Side-chain replacements in an antibody Fv against a TfoX C-terminal domain-containing protein

The target is a bacterial TfoX C-terminal domain-containing protein, or possibly one domain of it: MKPVNDLSQLRNLGAKSAEMLAKVGICTAQDLRQLGAVQAYLRVIESGSKPSLNLLWAIEGALTDRDWRDIAQDEALPLLLAVEDAQKPIS

The starting binder is an antibody Fv: VH: QITLKESGPTLVKPTQTLTLTCTFSGFSLSTTGAVVSWIRQPPGKALEWLALIAYDGYTANNPSLKSRLTVTKDTSKNQVVLTMTNMDPVDTATYYCARIGIGEDGDYWGQGTLVTVSS VL: DIQMTQSPSSLSTSVGDRVTITCRASQGISNKLAWYQQKPGKAPKLLIYEASNLQSGVASRFSGSGSGTDFTFTISSLQPEDVATYFCQQRYRNPPTFGQGTKLEIK

Modelled complex:
């Protein structure tokens, strides 16, 4: 069983978020950085978890050292566009 | 084929509340990543983004207008509704609803509806 | 808000000429810039996304370049049907803001 507390030390992320990410193999800050917020969020959704968009904001904030509420207010549209585009399996 | 169409009054008196409905087809607002935006364009002027509503119900309003704007959705009817309070002649514009996209899907815009605010 | 400044505000040139329109952002926006064409009475049409990517179905004479704050839109050989107003839009931060537009005419 892999520890999940590493991600819970990041800004915006707590034990619940770290657990959802660990379930899909995202266990370290390095894993999260390599994937980026959009791909990490989509992996959690594809696993059958039902996170809200707060998870997307939280991951982006963790990677950019910003409060998730600022992400939600300032960057929602570009992140939502990226989520929609990333769901195109034929590319 | 994704399509959107705006409907509502074309003439509004100052101080009244404007309610516009965007009816769309070819996608569901319940689909992950789906976003509908409202954008307006005063005659001869630049486009101004007003608000968005996302698939999980998240909304964001243009900060310059945020207290005047409310966006809601009815996913079962494929509709999004914009409400804008305290209309003023400077709010005269063509109002669009749009599914703003990225990549090969691109953007889908309604034809727009001109709303004139005058007494 | 991120301000988008376009130049020129209008341009009159001949069929076959190369057209260049610039857009400057008041702060860095990475490559999160779109170019739109709008003809009178019509909704805007997306031509270029993420600064340099041609939207599907758009003629290859249209192109875009730039990143950060300075962006360029080019029509390699102007055609009669390209008469329109062209806008840039940043998609980096809310509110996604538009340039004031460049009105393109044929002499």
């Amino acid at each position: 069983m892999k520890p999940v507390n590493d991600l819970s030390q990041l800004r915006n992320l707590g034990a619940k978020s770290a657990e959802m990410l660990a379930k899909v193999g995202i266990c370290t800050a390095q894993d999260l950085r390599q994937l980026g917020a959009v791909q990490a969020y989509l992996r959690v959704i594809e696993s059958g978890s039902k996170p809200s968009l707060n998870l997307l904001w939280a991951i982006e904030g963790a990677l950019t050292d910003r409060d998730w509420r600022d992400i939600a207010q300032d960057e929602a549209l570009p992140l939502l566009l990226a989520v929609e585009d990333a769901q195109k399996p034929i590319s | 084929q994704i399509t959107l169409k705006e409907s509502g009054p074309t003439l509004v008196k100052p101080t009244q509340t404007l309610t516009l409905t965007c009816t769309f087809s070819g996608f569901s607002l319940s689909t992950t990543g789906a976003v509908v935006s409202w954008i307006r364009q005063p005659p001869g002027k630049a486009l101004e983004w007003l608000a968005l509503i996302a698939y999980d119900g998240y909304t964001a309003n243009n900060p310059s207008l945020k207290s005047r704007l409310t966006v809601t959705k009815d996913t079962s009817k494929n509709q999004v509704v914009l409400t804008m309070t305290n209309m003023d002649p400077v709010d005269t514009a063509t109002y669009y609803c749009a599914r703003i996209g990225i990549g090969e899907d691109g953007d889908y815009w309604g034809q727009g509806t001109l709303v004139t605010v005058s007494s | 808000d991120i301000q988008m400044t376009q130049s020129p505000s209008s341009l009159s040139t001949s069929v076959g000429d190369r057209v260049t329109i610039t857009c400057r952002a008041s702060q860095g926006i990475s490559n999160k810039l779109a170019w739109y064409q709008q003809k009178p009475g019509k909704a805007p049409k997306l031509l270029i996304y993420e600064a340099s990517n041609l939207q599907s179905g758009v003629a290859s004479r249209f192109s875009g370049s730039g990143s950060g704050t300075d962006f360029t839109f080019t029509i390699s050989s102007l055609q009669p049907e390209d008469v329109a107003t062209y806008f840039c839009q940043q998609r980096y931060r809310n509110p996604p803001t538009f340039g004031q537009g460049t009105k393109l005419e044929i002499k």

Binder residues carry H: for the heavy chain or L: for the light chain, and target residues have no prefix. Numbering is sequential along each chain. All structures and binding outcomes here are computational estimates, and none has been measured.

The site is mostly helical. It offers hydrophobic surface at Leu53, Trp57, Leu77, Pro78, Leu80 and Leu81, acidic side chains at Asp74, Glu75, Glu84 and Asp85, and a loop bearing Gln87 and Lys88. CDR-H2 lies over Leu53, CDR-H1 reaches Leu80 and Gln87, CDR-H3 faces the stretch around Glu84, and CDR-L3 meets the one around Asp74. Each mutant is built on and compared with the baseline, the best design so far.

What happens when the starting design receives H:L52D, H:I102L and L:P96W?

Result: The modelled interaction gets much weaker. In the baseline, H:Leu52 and L:Pro96 rest against Leu77, and H:Ile102 against Leu81 and Asp85. The mutant cannot be placed reliably, so its contacts are unknown. A charge and a bulky ring beside Leu77 are plausible liabilities, but neither is tested alone.

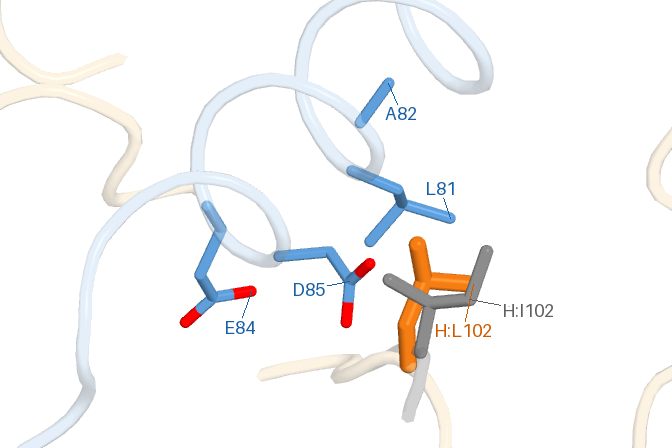
H:I102L is shown with the old side chain in gray, the new one in orange, and target Leu81, Glu84 and Asp85 in blue. The close-ups each come from a single predicted structure, whose polar contacts are dashed; the discussion ignores those that don't recur across predictions.

How does H:G101Q fare, giving a CDR-H3 glycine a side chain?

Result: The modelled interaction gets stronger, and this mutant becomes the baseline. Like the glycine, the glutamine only grazes Leu81 and Glu84, though it also brushes Lys88. The benefit may be indirect: the H:Thr32 backbone gains a hydrogen bond to Gln87, L:Asn94 gains one to the Leu77 backbone, and H:Asp105 no longer sits close to the like-charged Glu84.

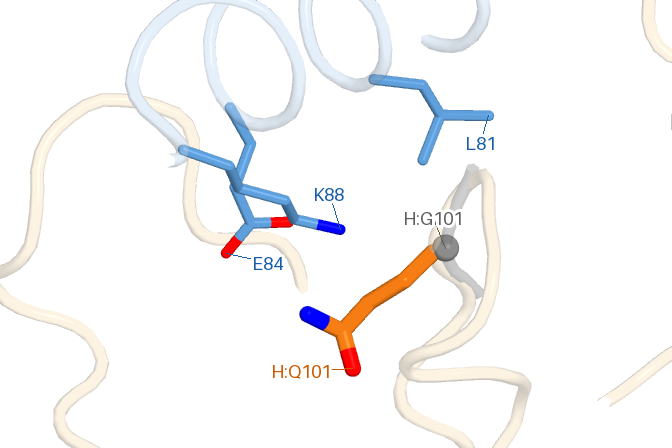
H:G101Q is shown with target Leu81, Glu84 and Lys88.

What follows from combining H:Y58G, L:Y92V and L:N94H?

Result: A much weaker modelled interaction follows, so the baseline stays. H:Tyr58 lies against Leu53, Trp57 and Ala76 and hydrogen-bonds to the Ala72 backbone, and glycine keeps none of this. L:Val92 remains marginal to Pro78, while L:His94 keeps the backbone bond to Asp74 and meets Gln73 but loses the bond to Leu77. The missing H:Tyr58 ring seems the likeliest cause.

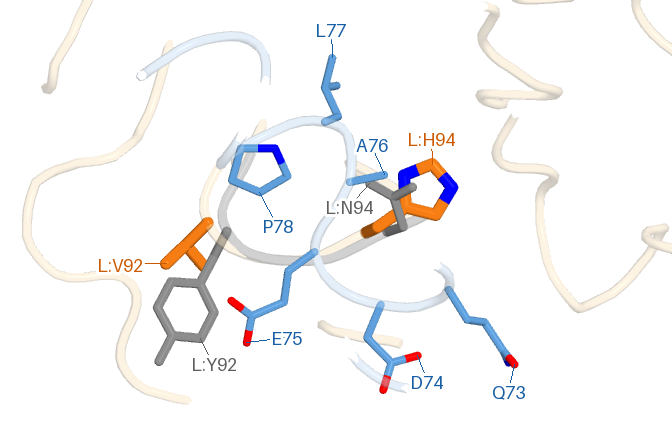
L:N94H and L:Y92V are shown along target Gln73 through Pro78.

What does H:D56R do on its own in CDR-H2?

Result: It makes the modelled interaction far weaker and is dropped. The aspartate nestles against Leu53 and hydrogen-bonds to its backbone, whereas arginine only skims Tyr41, Ile45 and Pro51. Despite some new contacts elsewhere, H:Thr32 loses Gln87 and H:Tyr55 loses its bond to Tyr41. This spot appears to suit a short hydrogen-bond acceptor.

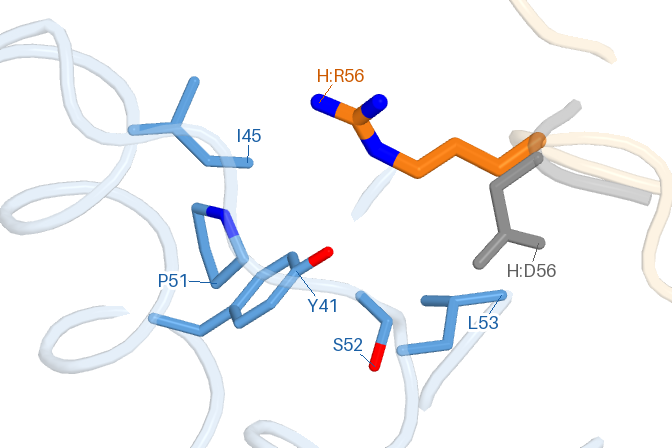
H:D56R is shown with target Tyr41, Ile45, Pro51 and Leu53.

Which way do H:Y55N, H:D105R and L:R91Y move the design?

Result: The modelled interaction strengthens, and all three enter the baseline. L:Tyr91 settles onto Pro78 and Leu81, nonpolar surface that the arginine hardly reached. H:Arg105 trades the aspartate's salt bridge with Lys88 for hydrogen bonds to the backbone of Glu84, Gln87 and Lys88. H:Asn55 gives up the Tyr41 bond and most contact with Leu53. This comparison alone cannot divide the credit.

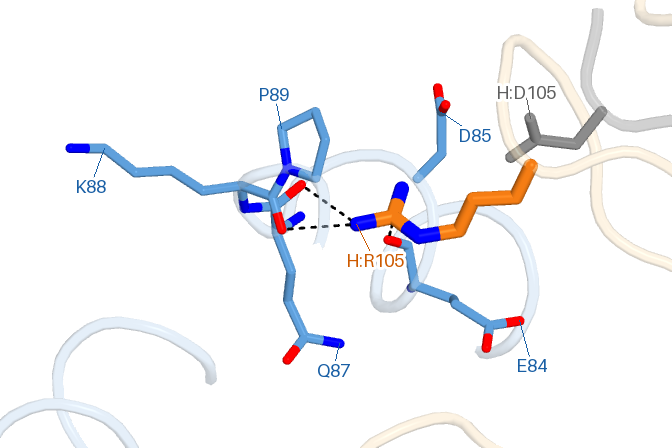
H:D105R is shown with target Glu84, Gln87 and Lys88.

What should we expect from H:D56E, H:Y58D and H:R99H?

Result: The modelled interaction is much weaker, and none is kept. H:Glu56 loses the aspartate's hold on Leu53. H:Asp58 picks up that backbone bond but abandons the ring's broad contact with Trp57, Ala72, Ala76 and Leu80. H:His99 loses the salt bridge to Glu84. Any of these losses could contribute.

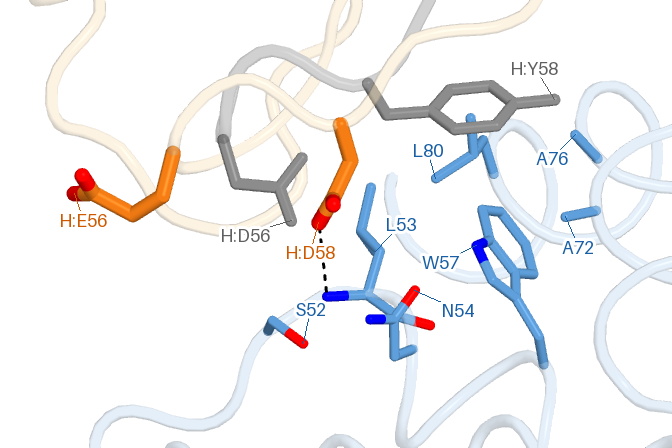
H:Y58D and H:D56E are shown with target Leu53, Trp57, Ala72, Ala76 and Leu80.

And if the replacements are H:T32G, H:I102S and L:R93T?

Result: The modelled interaction weakens sharply, leaving the baseline in place. The original residues engage separate parts of the site: H:Thr32 meets Gln87, H:Ile102 covers Leu81 and Asp85, and L:Arg93 forms salt bridges with Asp74 and Glu75. Shortening them all may remove too much support, but the mutant has no trustworthy docked structure to confirm this.

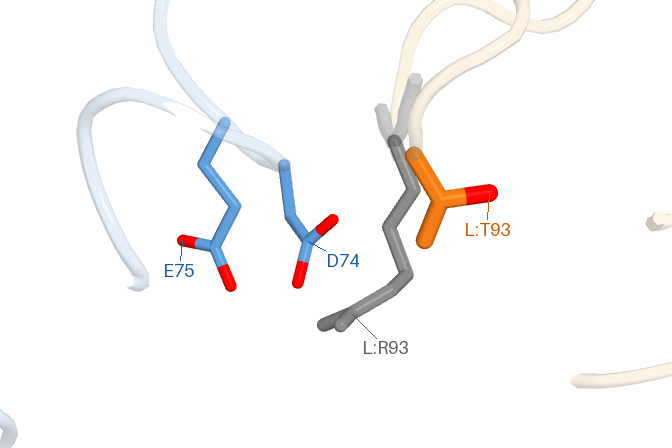
L:R93T is shown near target Asp74 and Glu75, with the mutant laid onto the baseline's pose.

How does the pair H:I100V and L:Y91D compare?

Result: Its modelled interaction is far weaker, so it is set aside. H:Val100 is as marginal to Leu81 as the isoleucine was. L:Asp91 keeps Pro78 but loses Leu81, and the contacts of L:Lys32 with Pro78 and H:Tyr58 with Leu80 also go. A carboxylate is probably a poor substitute for a ring on this hydrophobic patch.

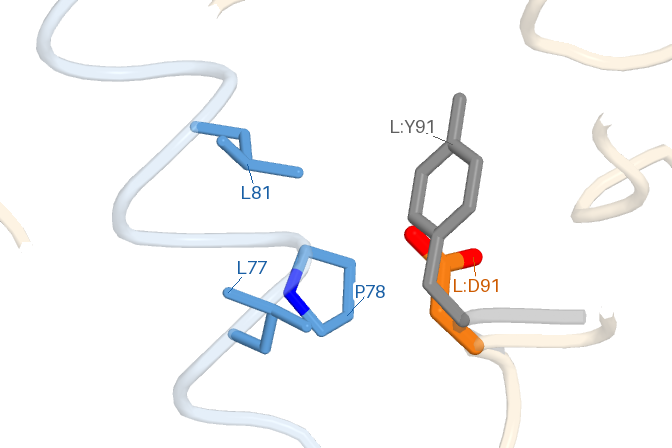
L:Y91D is shown with target Leu77, Pro78 and Leu81.

What if H:R105D alone restores the starting aspartate?

Result: The modelled interaction gets weaker, and arginine stays. The salt bridge with Lys88 returns, but the bonds to the backbone of Glu84, Gln87 and Lys88 disappear. This isolates a contribution from H:Arg105, perhaps because a long, positive hydrogen-bond donor suits the carbonyls at the end of an acidic helix.

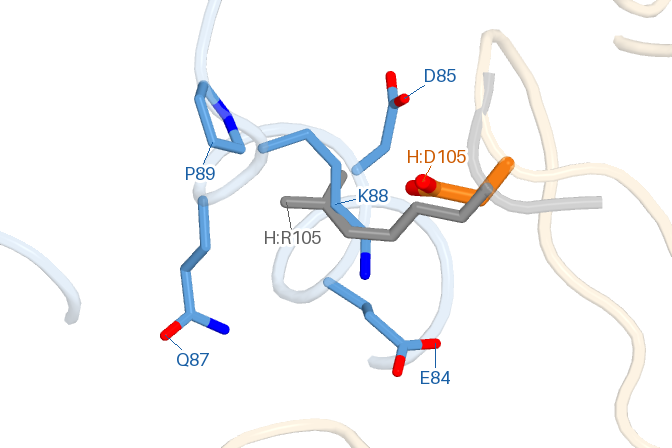
H:R105D is shown with target Glu84, Asp85, Gln87 and Lys88.

Where do H:R105H and L:Y91R take the design?

Result: They lead to a much weaker modelled interaction and are not retained. H:His105 makes none of the arginine's backbone bonds, and L:Arg91 has only glancing contact with Pro78 and Leu81. H:Thr32 also loosens against Gln87. The decline fits a role for both replaced residues without separating them.

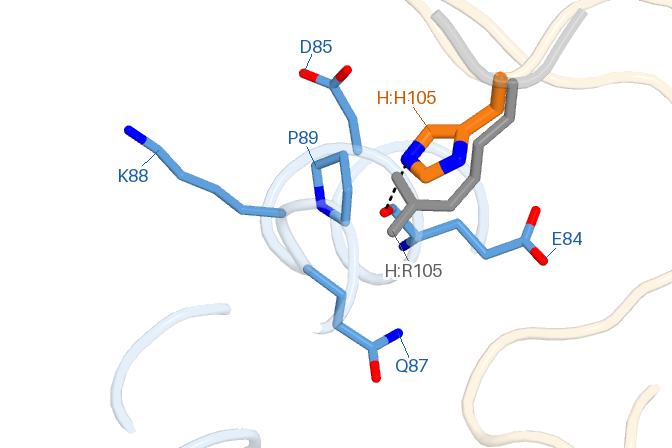
H:R105H is shown with target Glu84, Asp85 and Gln87.

What is the effect of H:G33P, H:I102Q and L:N94D?

Result: The modelled interaction becomes much weaker, and the baseline holds. L:Asp94 exchanges a bond to the Gln73 backbone for bonds to the Ala76 and Leu77 backbone. However, H:Gln102 largely lets go of Leu81 and Asp85, H:Pro33 loses the glycine's faint contacts, and neighbouring H:Thr32 loses Gln87. Proline may distort CDR-H1, compounding the loss of the isoleucine.

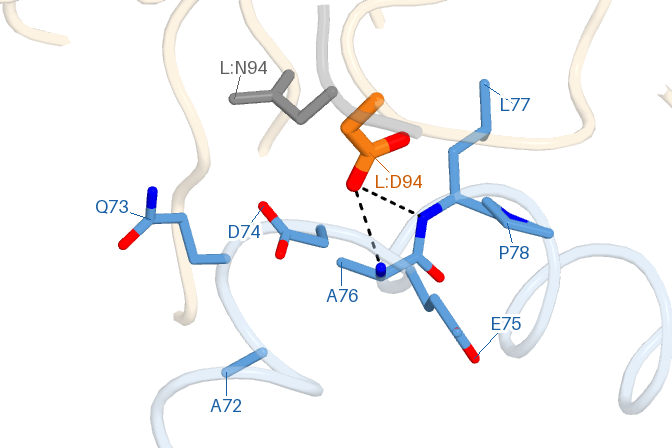
L:N94D is shown along target Ala72 through Pro78.

How do H:Y58F and H:Q101R perform together?

Result: The modelled interaction gets stronger, and both join the baseline. H:Phe58 retains Leu53, Trp57, Ala72 and Ala76 while losing Leu80 and the hydrogen bond to Ala72, suggesting that the ring matters more than the hydroxyl. H:Arg101 leans on Glu84 as glutamine did. Its charge may complement this acidic region, though the contacts do not clearly explain the gain.

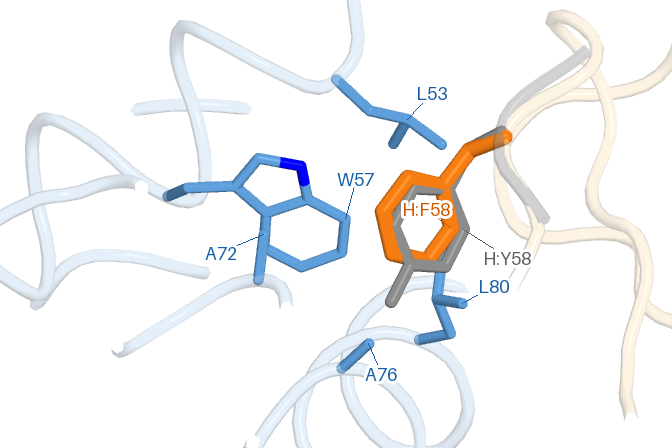
H:Y58F is shown with target Leu53, Trp57, Ala72 and Ala76.

What comes of H:T32I with L:Y91H?

Result: The pair weakens the modelled interaction and is dropped. H:Ile32 preserves the Gln87 contacts and additionally reaches Ile45. L:His91 keeps Leu81 but loses Pro78, so the smaller, more polar ring may cover this patch less well than tyrosine.

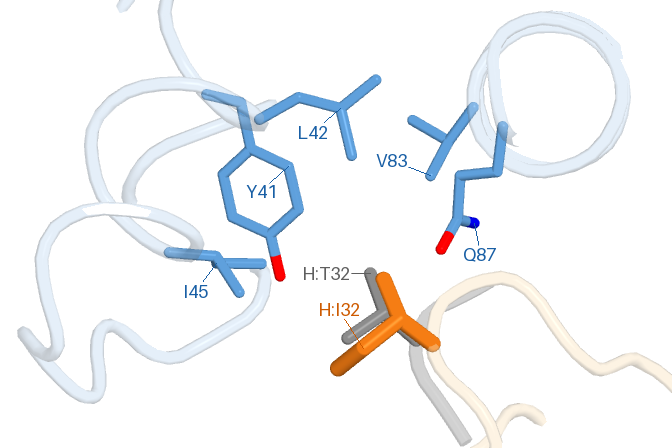
H:T32I is shown with target Ile45, Val83 and Gln87.

What if H:T32I is paired with H:R105D instead?

Result: Again the modelled interaction is weaker, and the baseline is unchanged. H:Ile32 reaches Ile45 as before, while H:Asp105 merely brushes Lys88, whose backbone the baseline arginine hydrogen-bonds. The added hydrophobic contact apparently cannot make up for the arginine.

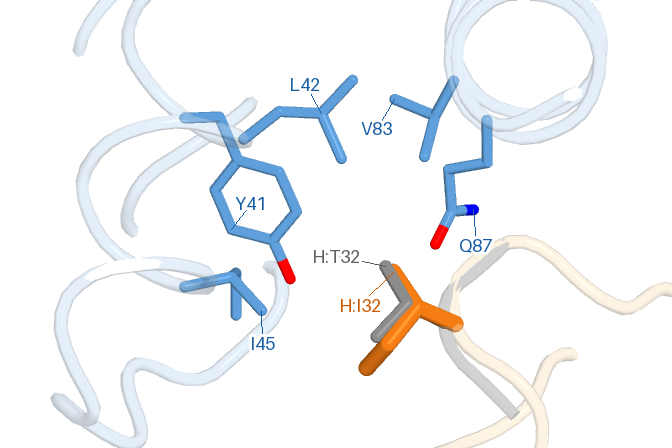
H:T32I is shown among target Tyr41, Leu42, Ile45 and Gln87.

How does H:R105D behave by itself in this baseline?

Result: A weaker modelled interaction keeps arginine in place. The bond to the Lys88 backbone is lost, and the aspartate finds no lasting partner. This replacement alone could therefore account for the previous mutant's decline.

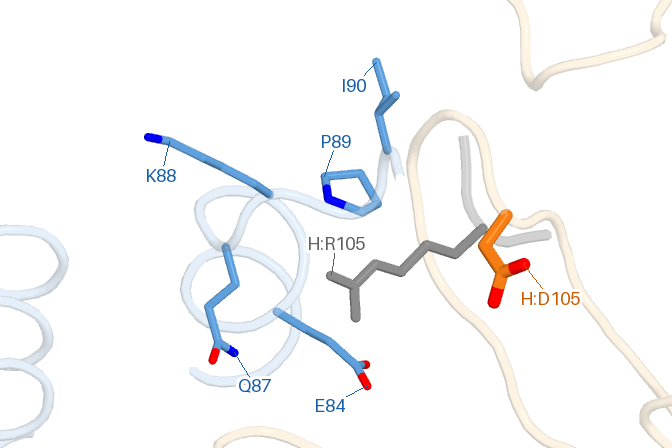
H:R105D is shown with target Glu84, Gln87, Lys88 and Pro89.

What happens with H:T32G, L:S52D and L:R93S?

Result: The modelled interaction weakens, and none is carried forward. H:Gly32 loses the hydrogen bond and close fit to Gln87. L:Ser93 escapes the like charge of Arg66 but surrenders the Glu75 salt bridge. Neither L:Ser52 nor L:Asp52 engages the target consistently, so the other replacements are the likelier causes.

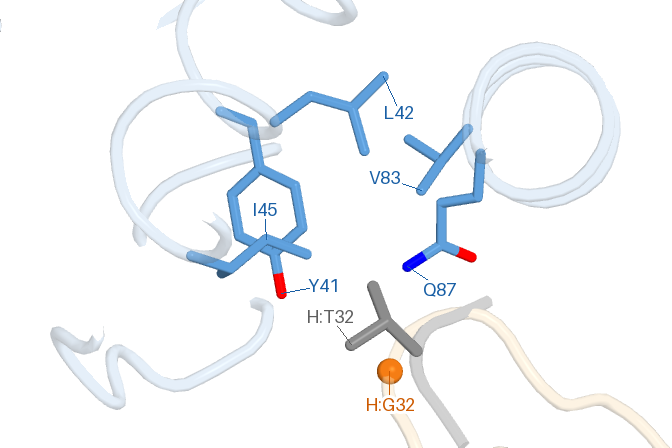
H:T32G is shown with target Ile45, Val83 and Gln87.

What do H:T32I, H:N55Y and L:R93Y add up to?

Result: The modelled interaction is about the same, so the baseline stays. H:Ile32 adds Ile45, H:Tyr55 regains Leu53 and the Tyr41 bond, and L:Tyr93 swaps the Glu75 salt bridge for a hydrogen bond to Asp74. Gains and losses may cancel, or each may be small. Added contacts do not guarantee stronger predicted binding.

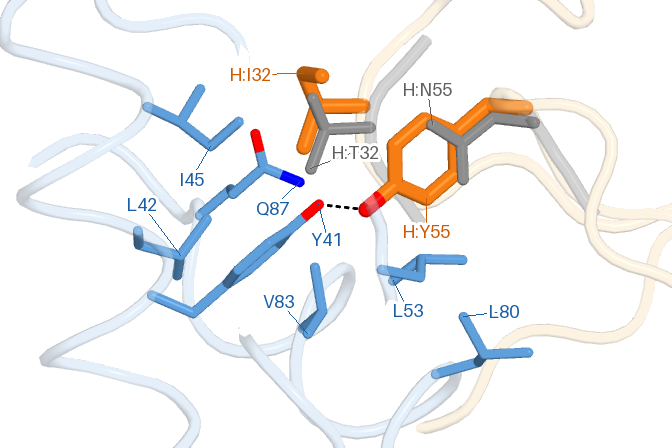
H:T32I and H:N55Y are shown with target Tyr41, Ile45, Leu53 and Gln87.

The best design of the series differs from the start by H:Y55N, H:Y58F, H:G101R, H:D105R and L:R91Y. Its interface is confidently predicted, and its modelled interaction is much stronger than that of the start.

Its sequence is: VH: QITLKESGPTLVKPTQTLTLTCTFSGFSLSTTGAVVSWIRQPPGKALEWLALIANDGFTANNPSLKSRLTVTKDTSKNQVVLTMTNMDPVDTATYYCARIRIGERGDYWGQGTLVTVSS VL: DIQMTQSPSSLSTSVGDRVTITCRASQGISNKLAWYQQKPGKAPKLLIYEASNLQSGVASRFSGSGSGTDFTFTISSLQPEDVATYFCQQYYRNPPTFGQGTKLEIK

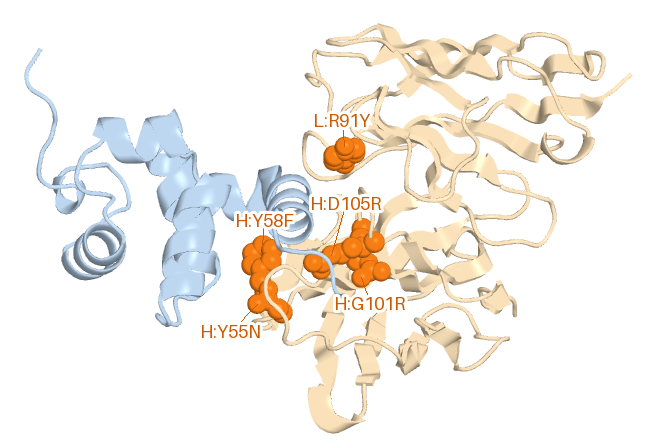
The whole complex is shown with the target in pale blue, the binder in pale orange, and side chains that differ from the start as orange spheres.

What, then, does this target want from a binder? On its hydrophobic surface, the predictions favor aromatic rings: H:Phe58 over Leu53 and Trp57, and L:Tyr91 over Pro78 and Leu81. Nonpolar H:Ile102 on Leu81, and H:Leu52 and L:Pro96 on Leu77, complete that cover, although the evidence for all these positions comes from combined replacements.

Around Glu84 and the following loop, the predictions favor arginine. The case is clearest for H:Arg105, which bonds to the target backbone, and less direct for the salt-bridging H:Arg99 and for H:Arg101. They also favor the short acceptor H:Asp56 at the Leu53 backbone. H:Thr32 at Gln87, L:Arg93 at Glu75 and L:Asn94 at Asp74 support the edges, while position H:55 appears more tolerant.

The predictions argue most directly against arginine at H:56 and aspartate at H:105. The combined mutants also suggest avoiding charges on the hydrophobic patches, polar residues at H:102, and glycine where a side chain carries the contact.